# Designing a nanobody against a Rhizobium CopC domain

The target is a CopC domain-containing protein from Rhizobium.

Target sequence: MKSAAPADKSTVTGSPSELDLTFTESLNLKFSGVKLTGPDKTAVKLGDPGLTRNDKVLIVPVSSPLGSGTYTVEWHVLSTDGHKTNGSYTFTVKP

Starting nanobody, numbered sequentially along the chain: EVQLVESGGGVVQPGGSLRLSCVASRILVIDNVMAWYRQTPGNQRDWLATIWLEGRISYADSVKGRFTVSRDNAKNTVYLQMNSLRPEDTALYYCRDKEYQYWGQGTLVTVSS

Folding the sequences together gives this model.
């Protein structure tokens, strides 16, 4: 993963409307995904993911506003050249 | 440079309907991921819906079942059909191109009796 918005270990004011995960290689959406865990350790429902035109940016809409706290993003992706990678990062929402 | 122009906003009573338009220039809506947002004063922009390149549409939970997105590729336009409008839908409505991250100027929707 090249970068994310919100970024790893960042603090944002108010709920983000989406999670944008940027990769160096094109992704296969069918086998790529994101899980969001809230500060209470429960899973947060996300909207259906999609890719930008170059298939290098995984966009996951936030379907309902996030409350304050620290969130954990766990991601897994399959690149179109057949490589699987995964990771995790966090961001914090302040009111 | 890319330009997005929203229109169709206005004043409507609760339970009413409006259709918003977003006309694009210098990009083709069929070739771009397009999205609708809204904003109330003092708040961040809330995501409403996205139309993906393959034509699949994703909706926020707050508008699912009431709002419908479509596009007309010949007119290079994306639409937001808003039904069963409520006072809390009062906002400035924006379209956005997600590939180049352009915003339109917004069109105001007011839902009041």
């Amino acid at each position: 993963m090249k970068s994310a918005a919100p970024a790893d270990k960042s603090t944002v004011t108010g709920s983000p409307s989406e999670l944008d995960l940027t990769f160096t290689e094109s992704l296969n959406l069918k086998f790529s995904g994101v899980k969001l865990t809230g500060p209470d350790k429960t899973a947060v429902k996300l909207g259906d993911p999609g890719l930008t035109r170059n298939d290098k940016v995984l966009i996951v809409p936030v379907s309902s506003p996030l409350g304050s706290g620290t969130y954990t993003v766990e991601w897994h992706v399959l690149s179109t050249d057949g490589h699987k990678t995964n990771g995790s990062y966090t961001f914090t929402v302040k009111p | 440079e890319v330009q997005l122009v929203e229109s169709g906003g206005g004043v409507v009573q609760p339970g009413g309907s409006l259709r918003l338009s977003c006309v694009a220039s210098r990009i083709l809506v069929i070739d771009n991921v397009m999205a609708w947002y809204r904003q109330t004063p003092g708040n961040q922009r809330d995501w409403l819906a996205t139309i993906w390149l393959e034509g699949r549409i994703s909706y926020a939970d707050s508008v699912k079942g009431r709002f419908t997105v479509s596009r007309d590729n010949a007119k290079n336009t994306v639409y937001l059909q808003m039904n069963s409008l409520r006072p809390e839908d009062t906002a400035l409505y924006y379209c956005r191109d997600k590939e180049y991250q352009y915003w339109g100027q917004g069109t105001l929707v007011t839902v009041s009796s």

Every structure and binding outcome here comes from computation rather than measurement.

## CDR1, CDR2 and the target's Asp48–Arg53 loop

Trial 1 makes the change Ser58Thr in CDR2, where the serine only grazes the target's Asp48. Were the binder to take it on, the predicted result would be a loss of binding. The variant has no reliable modelled position on the target. Threonine adds just a methyl group, so space here may be tight.

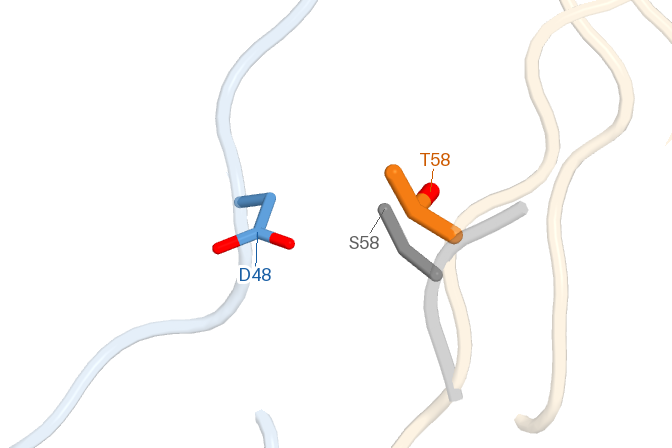
Ser58Thr beside the target's Asp48, with the old side chain gray, the new one orange and target residues blue. Here and below, any dashes link polar atoms that lie close in one sampled model; the text goes by what most predictions agree on, which may be fewer bonds.

Trial 2 is Asp31Lys in CDR1, where the aspartate's backbone hydrogen-bonds to the target's Arg53. Placed in the incumbent, still the starting design, it leaves predicted binding about where it was and is not kept. Lys31 makes no lasting contact, and the binder's Trp52 leaves the target's Pro49. A new hydrogen bond from the binder's Glu99 to the target's Thr52 may offset those losses.

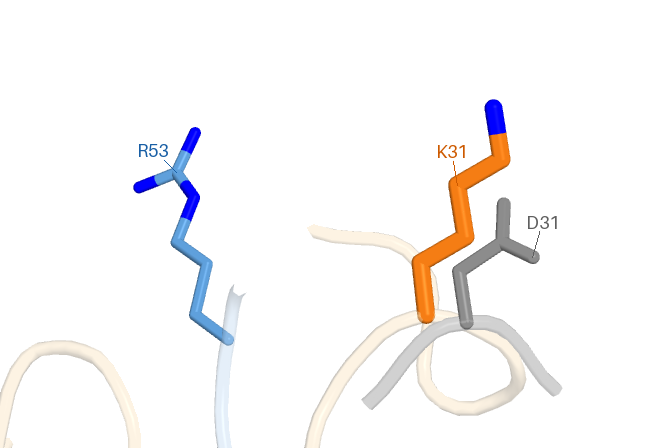
Asp31Lys near the target's Arg53.

Trial 3, Trp52Thr, replaces a CDR2 tryptophan that lies against the target's Pro49, Gly50, Ile59 and Pro61. What this variant does to predicted binding is reduce it. No dependable complex emerges, probably because threonine is too small to cover that largely nonpolar patch.

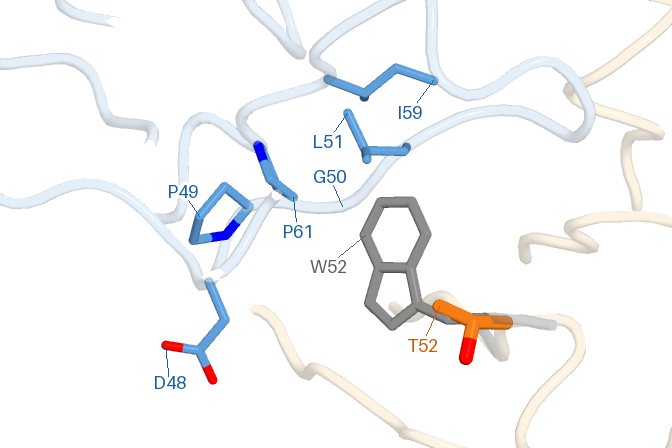
Trp52Thr laid onto the earlier pose, with the target's Pro49, Gly50, Ile59 and Pro61.

Trial 4 tries Ser58Phe at the serine that brushes the target's Asp48. With this change, the binder would be expected to bind less well. Its placement becomes uncertain again, as might happen if the ring has no room beside the target's loop.

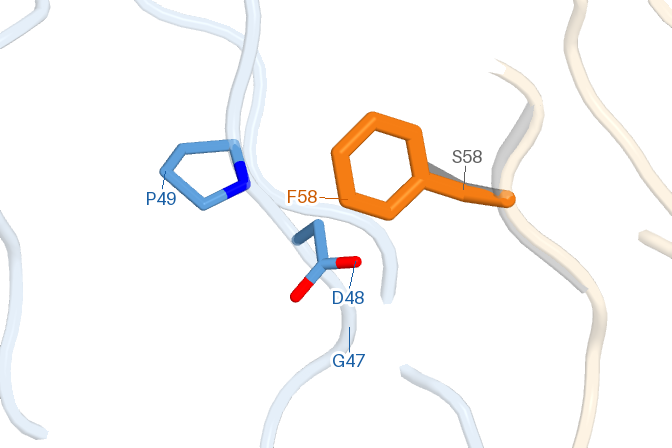
Ser58Phe laid onto the earlier pose, beside the target's Gly47, Asp48 and Pro49.

Trial 5 is Val33Gln, at a CDR1 valine in light contact with the target's Leu51. The change shifts predicted binding unfavorably and leaves no trustworthy pose. So faint a contact explains little, though a longer, polar side chain may sit poorly next to leucine.

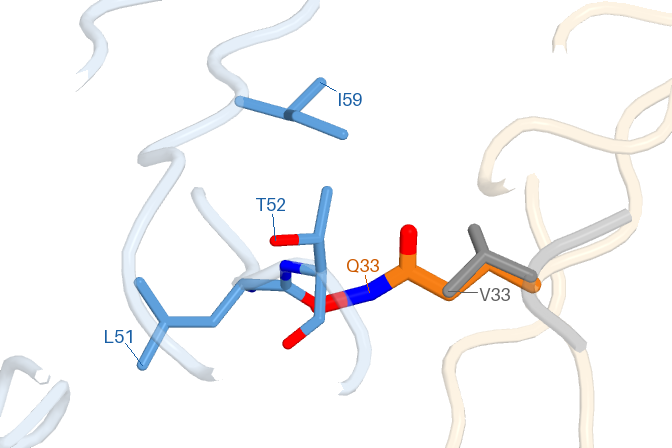
Val33Gln with the target's Leu51, Thr52 and Ile59.

## CDR3 and the other loops, from the target's Arg53 to Glu18

Trial 6, Glu99Asp, shortens a CDR3 residue that rests against the target's Arg53 and hydrogen-bonds to its backbone. Relative to the incumbent, the variant improves predicted binding, so it takes over. Asp99 keeps both interactions, and the binder's Tyr100 gains a hydrogen bond to the same arginine. The shorter side chain may draw the loop closer while keeping a negative charge near the target's positive one.

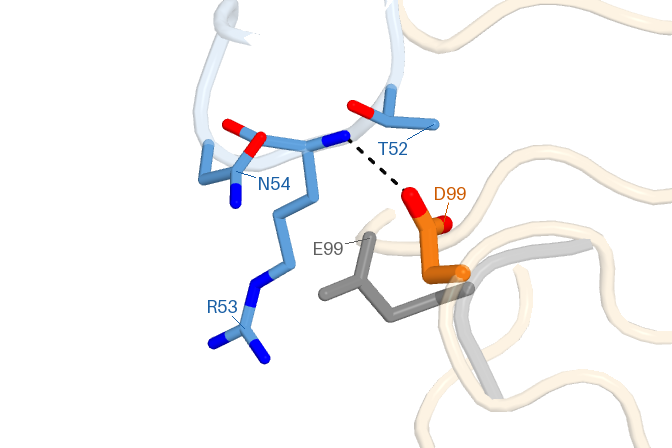
Glu99Asp with the target's Thr52, Arg53 and Asn54.

Trial 7 combines Asn32Asp/Arg56Lys. In CDR1, Asn32 skims the target's Arg53, while in CDR2, Arg56 hydrogen-bonds to the backbone of the target's Pro49. Were the binder to adopt both, the predicted result would be a large loss of binding. The complex cannot be modelled with confidence. Lysine may fail to reproduce arginine's hydrogen bond, but neither change can be singled out.

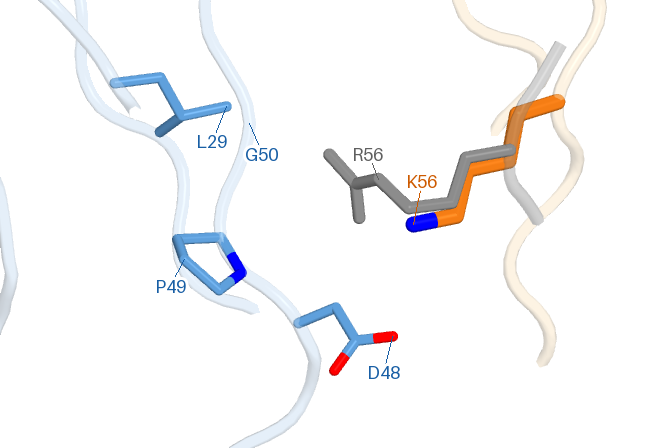
Arg56Lys with the target's Asp48, Pro49 and Gly50.

Trial 8 pairs Glu54Asp/Lys98Leu. Glu54 in CDR2 has no consistent contact, whereas Lys98 in CDR3 forms a salt bridge with the target's Glu18 and leans on its Ile59. Placed in the incumbent, the pair shifts predicted binding favorably, and both changes carry forward.

Asp54 likewise has no steady partner. Leu98 stays against the target's Ile59, and the binder's Arg96 takes over the salt bridge to Glu18. The binder's Tyr37 also meets the target's Ser17, while its Asp61 loses a hydrogen bond to the target's Ser64. Dividing the work plausibly helps, with leucine on the nonpolar surface and arginine on the charge, although neither change is tested alone.

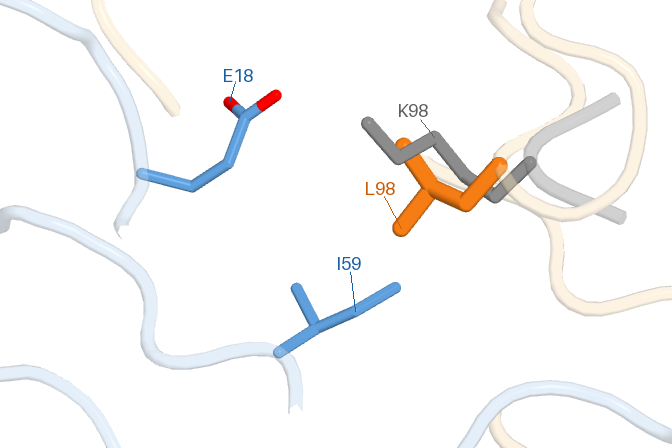
Lys98Leu with the target's Glu18 and Ile59.

Trial 9 is Trp52Phe/Ser58Asn. In the current incumbent, Trp52 covers the target's Pro49, Gly50 and Ile59, and Ser58 hydrogen-bonds to the backbone of the target's Asp48. The variant sharply reduces predicted binding and has no settled pose. A smaller ring could cover less surface and a larger amide could crowd the backbone, but this trial cannot separate the two.

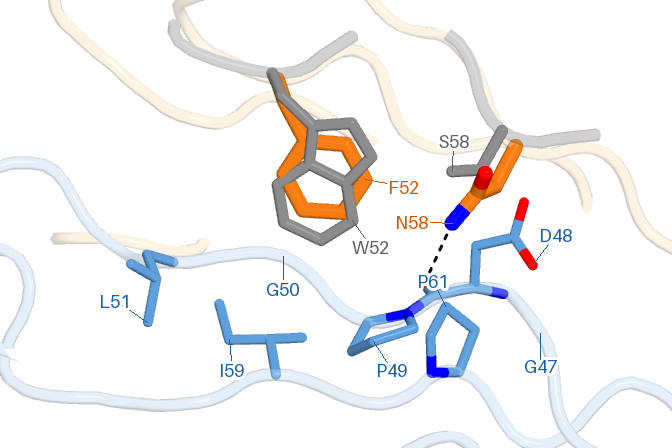
Trp52Phe/Ser58Asn with the target's Asp48, Pro49, Gly50 and Ile59.

Trial 10, Gln101Gly, removes a CDR3 side chain that just reaches the target's Asp20. The expected result would be weaker binding. Gly101 makes no persistent contact. Losing such a light touch hardly explains the outcome, so glycine's flexibility may be loosening the loop.

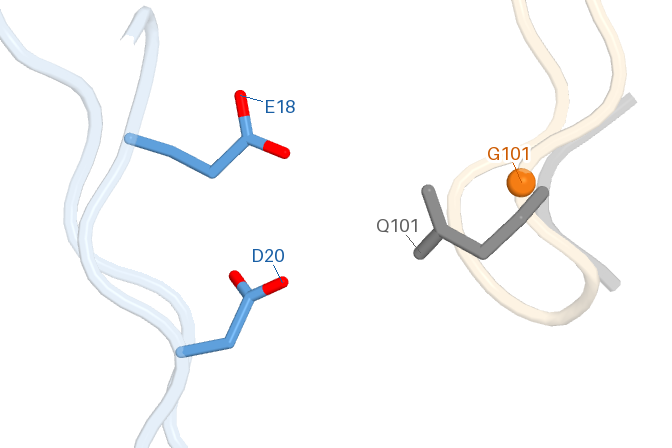
Gln101Gly near the target's Glu18 and Asp20.

Trial 11 is Tyr100Thr, at the CDR3 tyrosine that hydrogen-bonds to the target's Arg53. This change moves predicted binding in a favorable direction, and the variant becomes the incumbent. Thr100 has no regular contact of its own, but the binder's Asn32 now hydrogen-bonds to Arg53. Removing the ring may let the arginine settle against CDR1, so a lost contact need not be a cost when a neighbor can replace it.

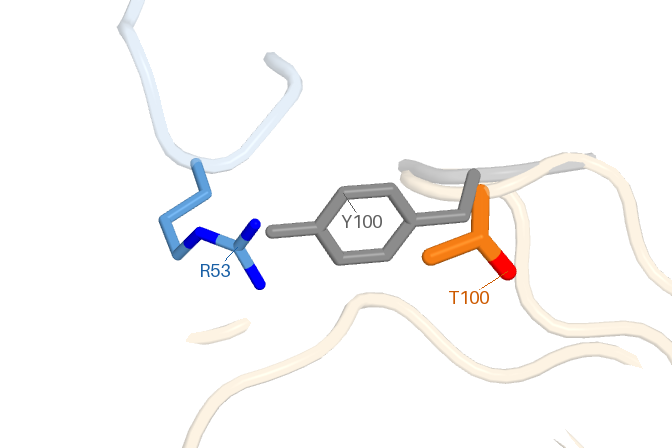
Tyr100Thr near the target's Arg53.

## Hydrogen bonds and charges at the target's Arg53, Asp48 and Glu18

Trial 12 joins Asn32Ile/Trp52Gln, replacing the asparagine bonded to the target's Arg53 and the tryptophan over its Pro49, Gly50 and Ile59. What the pair does to predicted binding is reduce it greatly. No credible docked arrangement remains. Isoleucine's side chain cannot hydrogen-bond and glutamine offers little nonpolar surface, so either or both could be responsible.

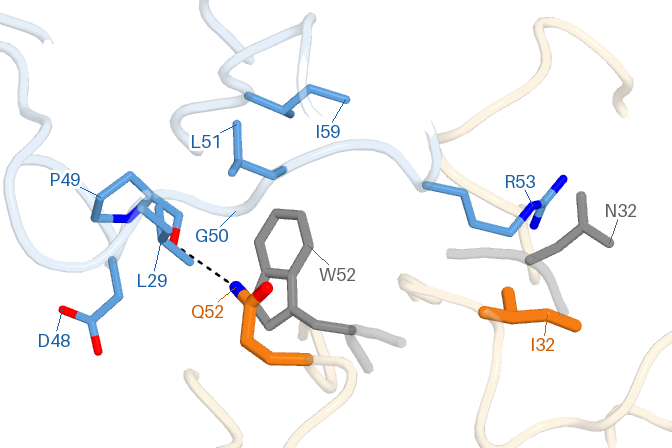
Asn32Ile/Trp52Gln with the target's Pro49, Gly50, Arg53 and Ile59.

Trial 13, Ser58Ala, removes the hydroxyl from the serine that hydrogen-bonds to the backbone of the target's Asp48. Were the binder to take this on, predicted binding would fall. Ala58 still fits against Asp48, but without the bond. The binder's Trp52 regains the target's Pro61, while its Asp61 loses a backbone hydrogen bond to the target's Ser63. A small side chain seems to preserve the pose, with the hydroxyl adding something beyond fit.

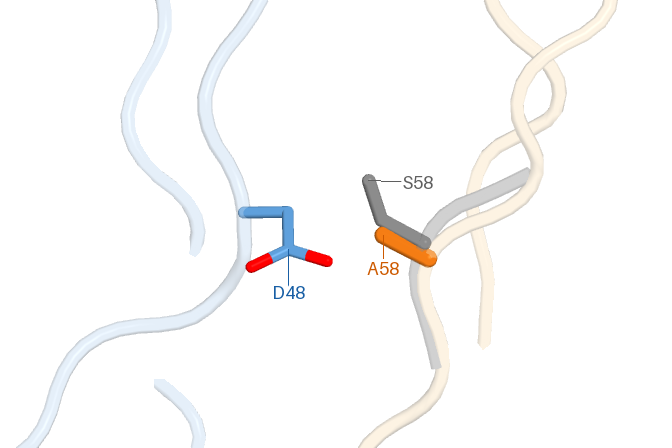
Ser58Ala beside the target's Asp48.

Trial 14 is Arg96His, at the CDR3 arginine that forms the salt bridge with the target's Glu18. Placed in the incumbent, it shifts predicted binding steeply downward. His96 scarcely reaches Glu18, likely because histidine is shorter and mostly uncharged at neutral pH. The binder's Ser58 and Asp61 also lose their hydrogen bonds to the target's Asp48 and Ser63. New contacts between the binder's Gln44 and the target's Ser15 do not make up the difference.

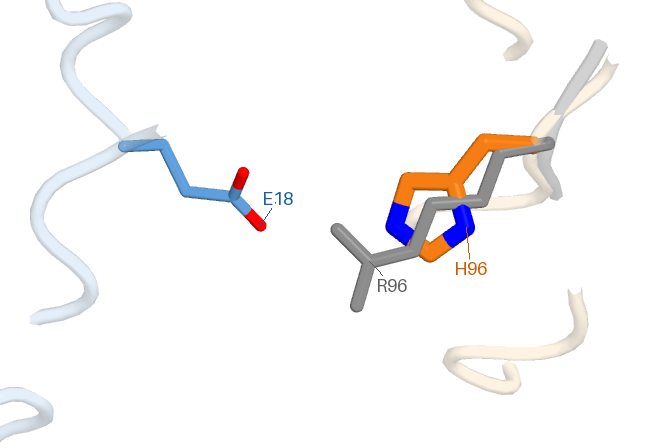
Arg96His with the target's Glu18.

Trial 15 tests Ser58Asn alone, again replacing the serine bonded to the target's Asp48 backbone. The variant lowers predicted binding by a large margin and cannot be placed reliably. Asparagine can hydrogen-bond, but probably not within the space that serine occupies. This change could be enough to explain trial 9, which leaves the effect of Trp52Phe unknown.

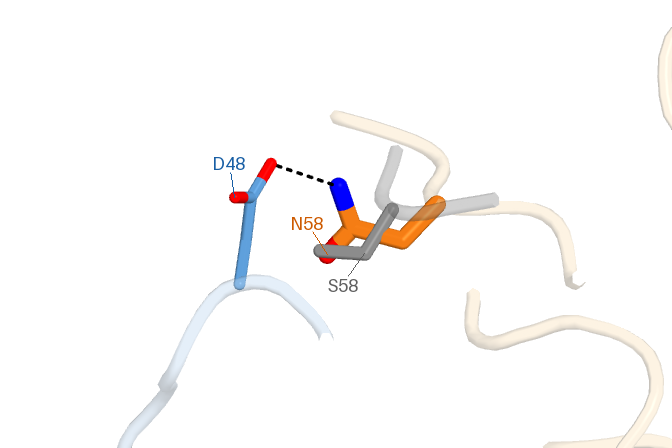
Ser58Asn beside the target's Asp48.

Trial 16, Asn32Lys, changes the CDR1 residue that hydrogen-bonds to the target's Arg53. The predicted result would be a severe loss of binding. Lys32 puts a positive charge close to the arginine, and the binder's Asp31, Ser58 and Asp61 lose their hydrogen bonds to the target's Arg53, Asp48 and Ser63. Repulsion may be displacing the binder well beyond the changed site.

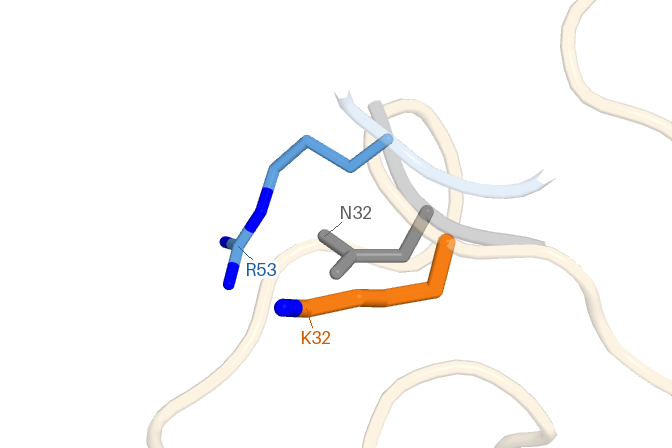
Asn32Lys with the target's Arg53.

Trial 17 is Ser58Asp, at the serine's link to the target's Asp48 backbone. In the incumbent, this change is strongly unfavorable for predicted binding, and the pose becomes unreliable. Aspartate brings extra bulk and a negative charge near an acidic residue. Since neutral asparagine fares similarly, poor fit may matter more than charge.

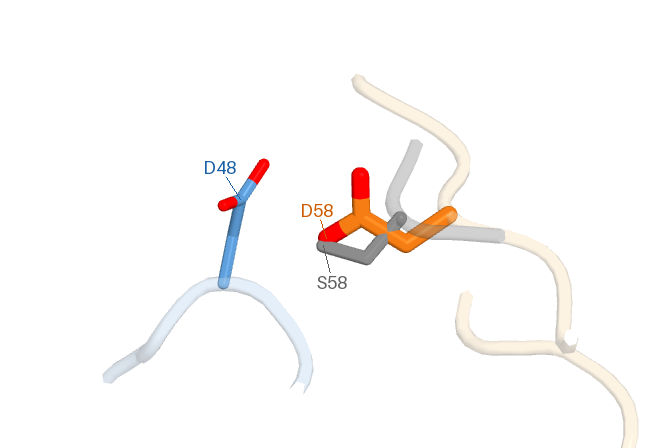
Ser58Asp beside the target's Asp48.

Trial 18, Asp31Trp, replaces the CDR1 aspartate whose backbone bonds to the target's Arg53. Relative to the incumbent, the variant reduces predicted binding. Trp31 keeps that backbone bond, so the contacts do not explain the decline.

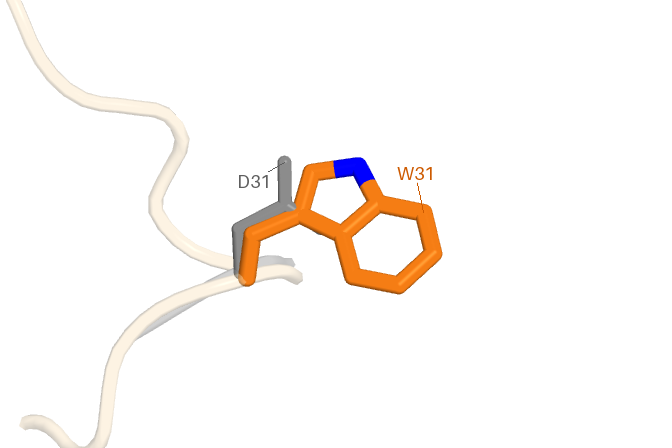
Asp31Trp, with no target residue close enough to be drawn.

## The whole interface

The best design overall is the incumbent from trial 11, which carries Glu54Asp/Lys98Leu/Glu99Asp/Tyr100Thr. It is predicted to bind far better than the starting nanobody, and its interface is modelled with confidence.

Final sequence: EVQLVESGGGVVQPGGSLRLSCVASRILVIDNVMAWYRQTPGNQRDWLATIWLDGRISYADSVKGRFTVSRDNAKNTVYLQMNSLRPEDTALYYCRDLDTQYWGQGTLVTVSS

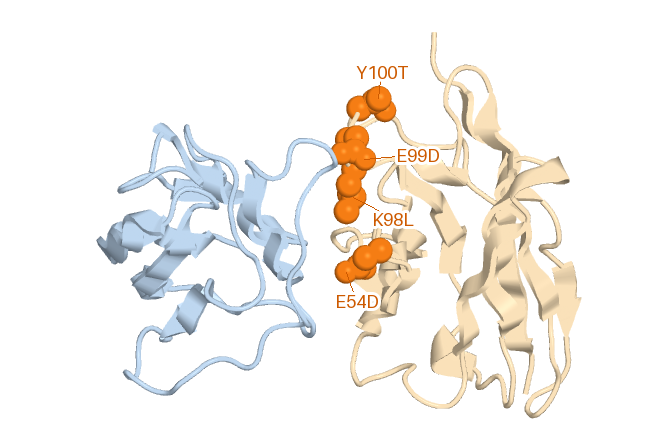
The final complex, with the target pale blue, the binder pale orange and side chains that differ from the start as orange spheres.

Around the target's Arg53, the predictions favor compact polar side chains: the binder's Asp99 and Asn32 as hydrogen-bond partners, and threonine over tyrosine at position 100. The binder's Asp31 backbone and Leu53 complete that site. At the target's Glu18, they favor the long, positive Arg96, with nonpolar Leu98 against the target's Ile59.

Along the target's Asp48–Gly50 stretch, the binder's Trp52 supplies a broad aromatic surface, while Arg56 and Ser58 bond to the backbone. Serine is preferred to every replacement tried at position 58. The binder's framework contributes too, though these residues go untested: Tyr37 bonds to the target's Glu18, Gln44 meets its Gly14, Trp47 covers its Gly47, Pro61 and Ser63, and Asp61 forms a salt bridge with its Lys45.

On the binder, the predictions argue most strongly against a positive charge at position 32, histidine at 96 and side chains larger than serine at 58. They also disfavor threonine at 52, glutamine at 33, tryptophan at 31 and glycine at 101.